# Side-chain replacements in a nanobody directed at a YubB ferredoxin-like domain

The surface covered by the binder is largely a face of β-strands, with a helix and loops also contributing, and it presents a mixture of polar, aliphatic and aromatic side chains. It belongs to a YubB ferredoxin-like domain-containing protein from *Chryseobacterium*, and the binder is a nanobody (VHH) of 118 residues. All structures and binding outcomes described here are computed predictions, with no experimental measurement behind them.

Target sequence: MANWCNNTLVFVGTPGAIEQITVLFNTIAQMGQQIDFEKLPDFLGGTEDHFFCYISYNHDGMVEYETRWTPNIQAVVRIAKHYNVDFTLGYQEISNCLYGMATYANGILKTICLDPMDFGRF

Starting nanobody: EVQLVESGGGLVQPGRSLTLSCAASGFDFLRAVMGWYRQAPGKQRELVAAILLSNKTYADSVKGRFTISRDNAKNSIYLQMNSLRPEDTALYYCIAIDLDPDDDPNYWGQGTQVTVSS

Backbone model:
Amino acid sequence: MANWCNNTLVFVGTPGAIEQITVLFNTIAQMGQQIDFEKLPDFLGGTEDHFFCYISYNHDGMVEYETRWTPNIQAVVRIAKHYNVDFTLGYQEISNCLYGMATYANGILKTICLDPMDFGRF
Amino acid sequence: EVQLVESGGGLVQPGRSLTLSCAASGFDFLRAVMGWYRQAPGKQRELVAAILLSNKTYADSVKGRFTISRDNAKNSIYLQMNSLRPEDTALYYCIAIDLDPDDDPNYWGQGTQVTVSS
Repeated sequence: MANWCNNTLVFVGTPGAIEQITVLFNTIAQMGQQIDFEKLPDFLGGTEDHFFCYISYNHDGMVEYETRWTPNIQAVVRIAKHYNVDFTLGYQEISNCLYGMATYANGILKTICLDPMDFGRF
Repeated sequence: EVQLVESGGGLVQPGRSLTLSCAASGFDFLRAVMGWYRQAPGKQRELVAAILLSNKTYADSVKGRFTISRDNAKNSIYLQMNSLRPEDTALYYCIAIDLDPDDDPNYWGQGTQVTVSS
């Protein structure tokens, strides 16, 4: 039994880039239980650990998915670089982050982790 | 300039429902942890609910009764409060933690009063 990390992901880019990313996520989602990584674009090579599971889109067009144990930030960076987009990834990592956030803008990745002690400072 | 404007508070009977709203401006709404704190007279402030994108957290005392949600088009969050109890009586504050490193991370609204009484 594995711990699951909840992820919510928003990309920012041209409509064409966003559409291509949507096609990619739908392709992954349609593979079901076993991902055939040879059918995925080469730029995702080396990101197979902690891969996208239970992918869905919410009403705002955000991608929701789960990963085992930790967020799969490097895979998301690979997508962003390939399609020349920015992103915000929000995640909840059991036993580590009440809220984690990774932002990628202008080629710069930043991460922040709010634990329960940080949140209680309010 | 960051602004958080709460509304929807009032006096209600136990067992009834209220919806609180918070309209936000002056920061990147998608990069903020948004939420609700409450403070009853003579008590410490406590977190009620929080949301980052679609990831939600609730205080144990409100789980199953309260629901936080967001409307990104309106830069707003909501707190649906069902099955209200007298112990939910408090001043409810909208909060924002802007995760942009150039900003002060803590913003508070002025509060909206919720009173649950027979």

Residues are numbered sequentially along each chain, without an antibody numbering scheme, and CDR1 to CDR3 denote the nanobody's variable loops. Every replacement is made in the nanobody. Each mutant is built from and compared with the template, the best design up to that point, which is initially the starting sequence.

## 1. Arg31Lys

Lysine replaces Arg31 in CDR1, keeping the positive charge on a shorter side chain. The starting nanobody cannot be placed reliably on the target, so the arginine has no assignable partners. The modelled interface deteriorates. The mutant's placement is also uncertain, leaving no contacts to explain the result.

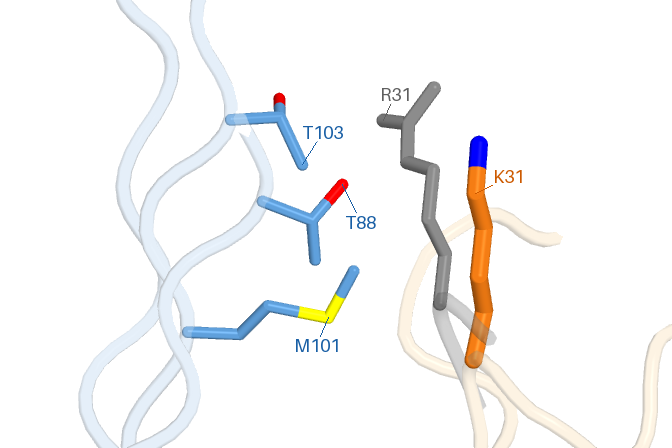
Arg31Lys, with the old side chain in gray, the new one in orange, and target residues Thr88, Met101 and Thr103 in blue. Here and below, any dashes link polar atoms that lie close in one sampled model; the text goes by what most predictions agree on, which may be fewer bonds.

## 2. Ala50Trp

In CDR2, the methyl group of Ala50, whose contacts are undefined, gives way to a bulky indole. The modelled interface is essentially unchanged, and the template is kept. Since neither design docks convincingly, this is no evidence that there is room for tryptophan.

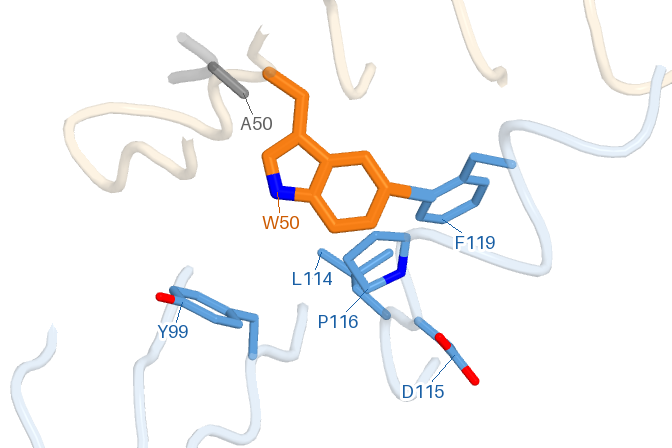
Ala50Trp, shown with target residues Tyr99, Leu114, Asp115, Pro116 and Phe119.

## 3. Arg31Leu

This mutant exchanges the charged Arg31, still without known partners, for a branched hydrocarbon. With leucine the modelled interface deteriorates, and no dependable binding mode emerges to show why.

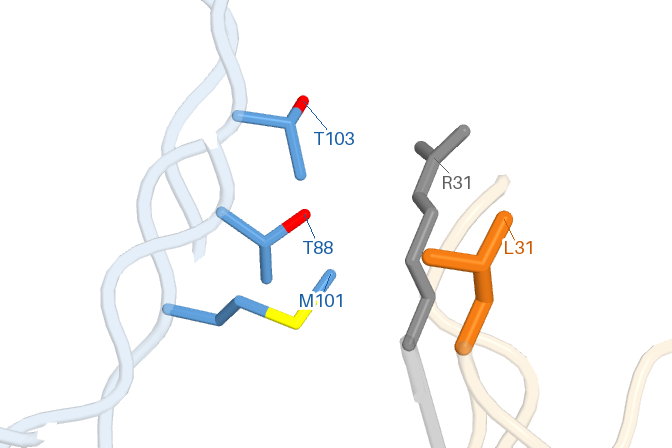
Arg31Leu beside Thr88, Met101 and Thr103 of the target.

## 4. Val33Tyr

Val33 is a small, β-branched CDR1 residue with no established contacts in the template. Substituting the large phenolic side chain of tyrosine causes the modelled interface to deteriorate. The complex remains too ill-defined for the loss to be attributed to size or polarity.

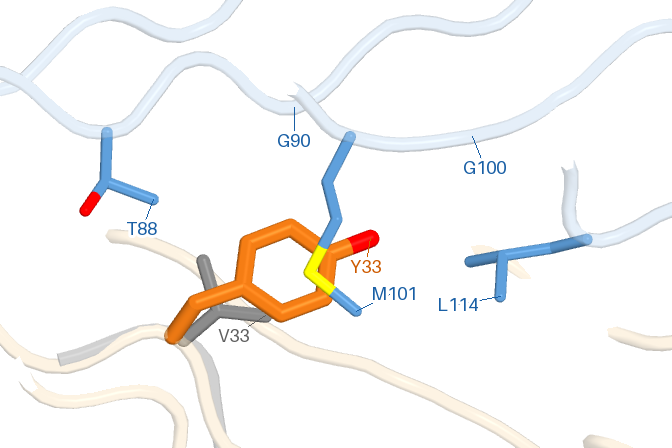
Val33Tyr, with the template overlaid on the mutant's pose, near target residues Thr88, Gly90, Gly100, Met101 and Leu114.

## 5. Val33Met

The same valine, its surroundings unresolved, is replaced by the longer and more flexible methionine. Again the modelled interface deteriorates, without a trustworthy arrangement of the chains. Together with the tyrosine result, this may indicate that position 33 prefers a compact side chain.

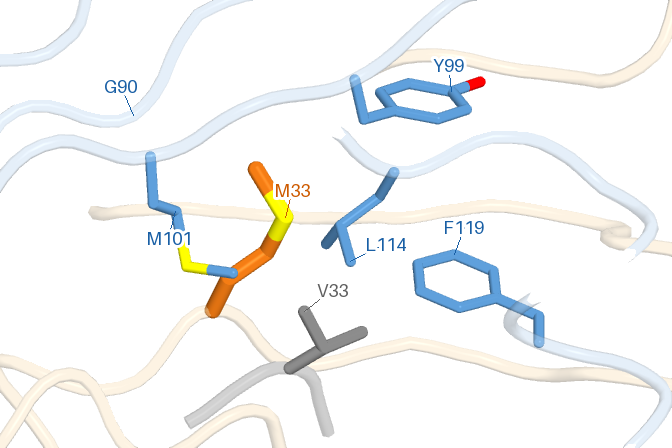
Val33Met among target residues Gly90, Tyr99, Met101, Leu114 and Phe119.

## 6. Leu99Phe

In CDR3, Leu99, which has no defined partners, becomes phenylalanine, still hydrophobic but larger and planar. The result is a poorer modelled interface. Docking stays ambiguous, so no structural cause can be given.

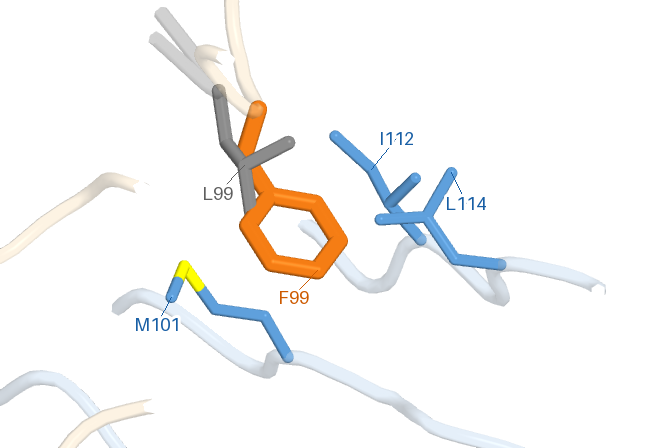
Leu99Phe with the target's Met101, Ile112 and Leu114.

## 7. Arg31Gln

Glutamine removes the charge of Arg31 in CDR1 while retaining the ability to form hydrogen bonds; what the arginine touches is still unknown. The modelled interface deteriorates, and the nanobody's position stays unsettled. Neither charge, hydrophobicity nor polarity alone appears to substitute for arginine.

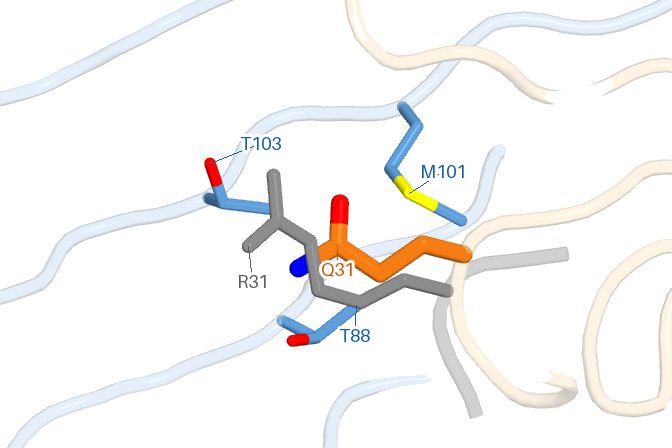
Arg31Gln near target residues Thr88, Met101 and Thr103.

## 8. Lys56Thr

Lys56 of CDR2, likewise without assignable contacts, is shortened to a neutral threonine. This replacement makes the modelled interface deteriorate. In the absence of a credible complex the reason is unknown, and the starting sequence remains the template.

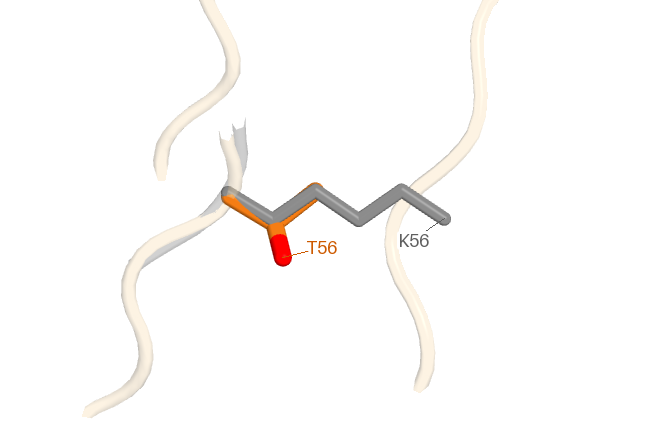
Lys56Thr, with the template overlaid on the mutant's pose and no target residue near enough to draw.

## 9. Asp104Leu

Asp104 in CDR3, whose partners are undetermined, is replaced by leucine, which has a similar branched shape but no charge. The modelled interface improves greatly. The nanobody now adopts a well-defined position, with Leu104 resting against the target's Ile112. A carboxylate is costly to strip of water beside a hydrocarbon side chain, so leucine probably removes a penalty as well as supplying a hydrophobic contact. This mutant becomes the template.

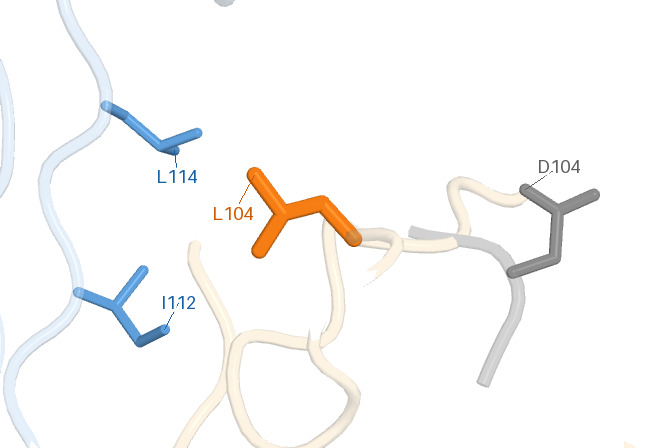
Asp104Leu, with the preceding design overlaid on the mutant's pose, beside target residues Ile112 and Leu114.

## 10. Arg31Met

In the new template, Arg31 of CDR1 lies against the target's Met101 and Thr103. When methionine takes its place, the modelled interface deteriorates sharply. Methionine keeps both contacts, and nanobody Leu52 now reaches target Met101. However, nanobody Leu53 leaves target Met62, and the hydrogen bonds from Ser54 and Asn72 to the target's Asn58 and Asp60 disappear. Arginine may therefore help to set the orientation of the whole nanobody.

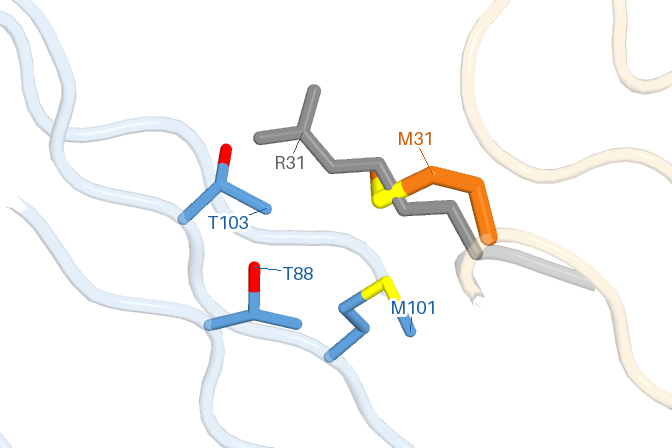
Arg31Met alongside Thr88, Met101 and Thr103 of the target.

## 11. Leu99Tyr

Leu99 in CDR3 touches the target's Met101 and Leu114, and is here changed to tyrosine. A large deterioration of the modelled interface follows, and the nanobody can no longer be positioned with confidence. A plausible reading is that this nonpolar patch accommodates a rigid ring poorly, particularly one whose hydroxyl needs a hydrogen-bonding partner.

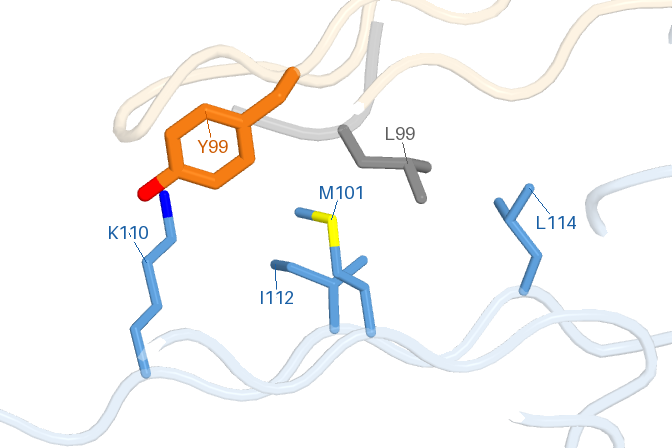
Leu99Tyr, with the mutant overlaid on the template's pose, near target residues Met101, Lys110, Ile112 and Leu114.

## 12. Asn106Phe

Asn106, late in CDR3, contacts Phe122 in a loop of the target. With phenylalanine in this position, the modelled interface deteriorates. The new ring still meets Phe122, but framework Arg45 loses its hydrogen bond to that residue's backbone, and Leu53 and Ser54 of CDR2 disengage from target Met62 and Asn58. The added bulk may displace the nanobody.

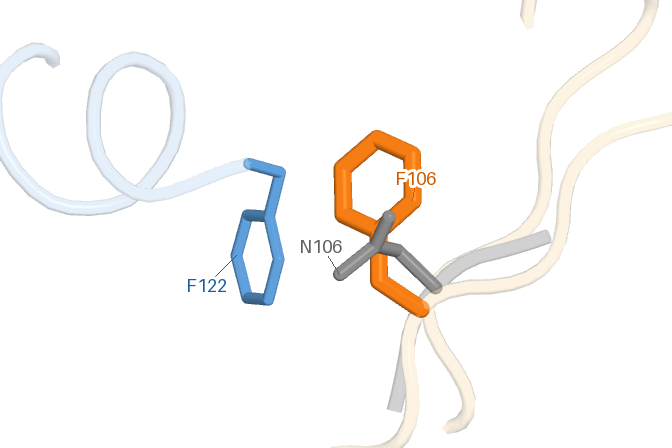
Asn106Phe next to the target's Phe122.

## 13. Arg31Ser

Arg31, which spans target Met101 and Thr103, is cut back to serine. The modelled interface deteriorates. Serine reaches only Met101, and the contacts of nanobody Leu53, Ser54 and Asn72 that vanish with methionine vanish here too. This supports an orienting role for arginine, although the contacts do not explain why serine does less harm than methionine.

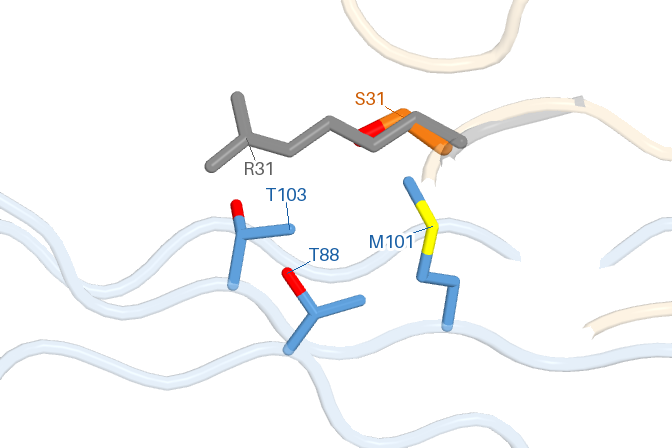
Arg31Ser with target residues Thr88, Met101 and Thr103.

## 14. Leu99Phe with Leu104 present

Phenylalanine again replaces Leu99, now in a template where the leucine sits against target Met101 and Leu114. Here too the modelled interface deteriorates. The ring touches a wider stretch of the target, adding Tyr99, Gly100 and Ile112, and nanobody Leu52 gains contact with Met101. Meanwhile nanobody Val33 separates from target Phe119, and Ser54 moves its hydrogen bond from target Asn58 to Thr8. The ring seems to fit only at the expense of packing elsewhere, so a broader footprint need not be a better one.

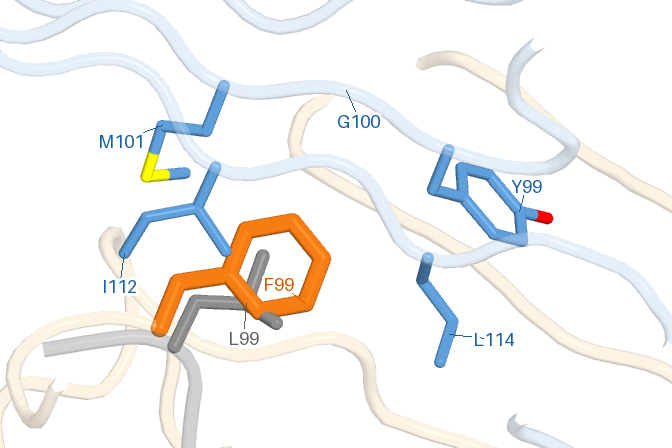
Leu99Phe among target residues Tyr99, Gly100, Met101, Ile112 and Leu114.

## 15. Ala50Leu

Ala50 in CDR2 lies against the target's Tyr99 and forms a backbone hydrogen bond with it. On enlargement to leucine, the modelled interface deteriorates. Leucine preserves both interactions and extends to target Phe119, while nanobody Asn55 also engages Tyr99. Against these gains, nanobody Arg45 releases the backbone of target Phe122 and Ile97 parts from target Leu114, suggesting that the extra volume wedges this region apart.

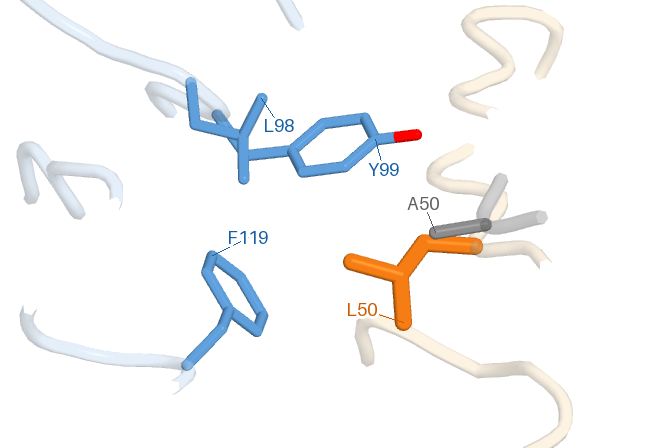
Ala50Leu beside the target's Leu98, Tyr99 and Phe119.

## 16. Ile97Leu

Ile97 of CDR3 nestles among the target's Leu114, Phe119 and Phe122, and its isomer leucine merely moves a methyl branch. The modelled interface deteriorates severely. Leu97 retains Leu114 and Phe122 but misses Phe119. Nanobody Arg31, Asn55 and Lys56 also lose interactions with target Thr103, Thr8 and Gln92, respectively, although Leu52 and Pro101 gain contacts with target Met101 and Lys110. This hydrophobic cluster appears to select for shape, with a local misfit spreading across the interface.

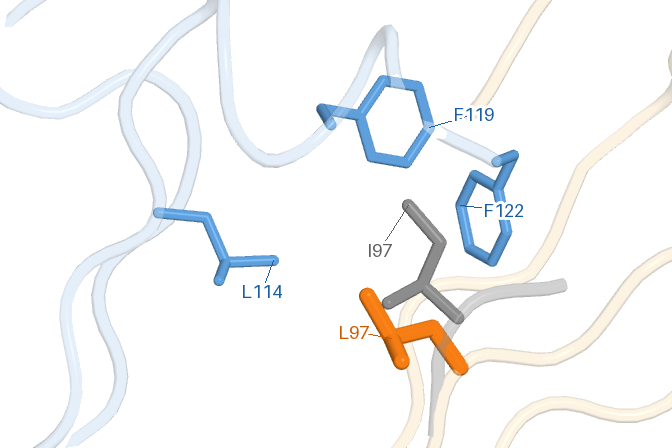
Ile97Leu with Leu114, Phe119 and Phe122 of the target.

## 17. Asn55Leu

Asn55 in CDR2 touches the target's Asn6 and Gln92 and hydrogen-bonds to its Thr8 and the backbone of its Gly90. Leucine substitutes a hydrocarbon of similar size, and the modelled interface improves. Leu55 gives up those hydrogen bonds but lies against target Asn6, Asn7, Thr8, Gly90, Tyr91, Gln92 and Tyr99, with a backbone hydrogen bond to the last. Its neighbour Ser54 now hydrogen-bonds to Thr8, leaving target Asn58 and Glu64. Leucine probably fills the space above the glycine better, while serine keeps the threonine hydroxyl satisfied. The replacement joins Leu104 in the template.

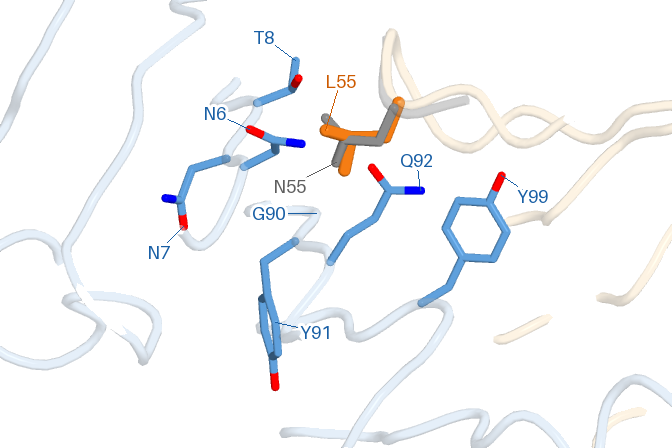
Asn55Leu among target residues Asn6, Asn7, Thr8, Gly90, Tyr91, Gln92 and Tyr99.

## 18. Asn106Val

Valine replaces Asn106, the CDR3 residue adjoining target Phe122. An improvement in the modelled interface results, and the replacement is retained. Valine touches the same ring, so no new partner accounts for the gain. A compact nonpolar side chain presumably suits this aromatic surface better than an amide, without the bulk of phenylalanine.

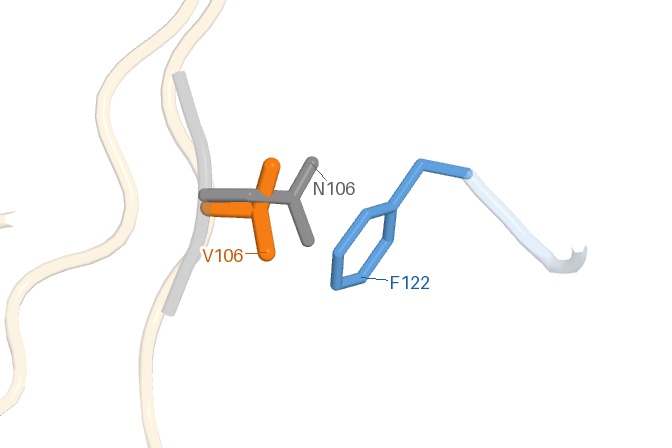
Asn106Val beside Phe122 of the target.

## The resulting design and the preferences of the target

The best design of the series carries Asn55Leu, Asp104Leu and Asn106Val. Its modelled interface is confidently placed and far better than that of the starting nanobody.

Final nanobody: EVQLVESGGGLVQPGRSLTLSCAASGFDFLRAVMGWYRQAPGKQRELVAAILLSLKTYADSVKGRFTISRDNAKNSIYLQMNSLRPEDTALYYCIAIDLDPDDLPVYWGQGTQVTVSS

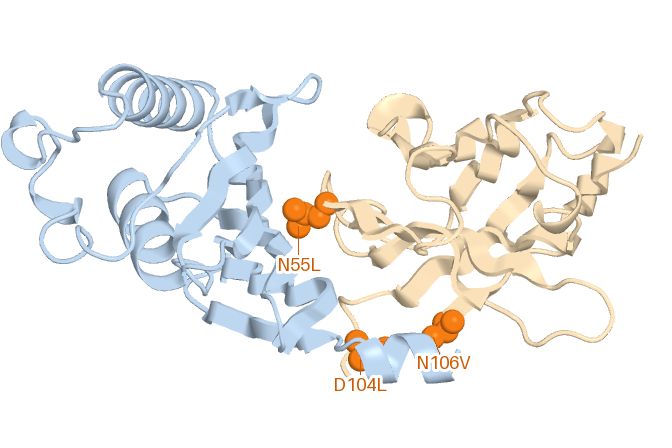
The whole final complex, with the target in pale blue, the nanobody in pale orange and the side chains that differ from the start as orange spheres.

The predictions favor closely fitted aliphatic side chains over the target's hydrophobic surface. In CDR3, this means leucine at 104 against target Ile112, the largest single gain; leucine at 99 against target Met101, Ile112 and Leu114; and isoleucine at 97 among target Leu114, Phe119 and Phe122. Valine is preferred at 106, where it joins the nanobody's Tyr37, Ile95 and Trp108 around Phe122. Near target Tyr99, the favored residues are leucine at 55 and the small Val33 and Ala50.

Polar interactions complete the predicted interface. Arginine surpasses every alternative tried at 31 and, in the final model, hydrogen-bonds to target Thr88. Nanobody Ser54 bonds to target Thr8 and Glu64, Thr57 to target Gln92 and Tyr99, and Asp102 forms a salt bridge with target Lys110, although these nanobody positions are untested.

The predictions disfavor aspartate at 104, aromatic rings at 99 or 106, added bulk at 33, leucine at 50 or 97, and threonine at 56. On this surface, they reward hydrophobic side chains that match the available space over larger ones that merely touch more of the target.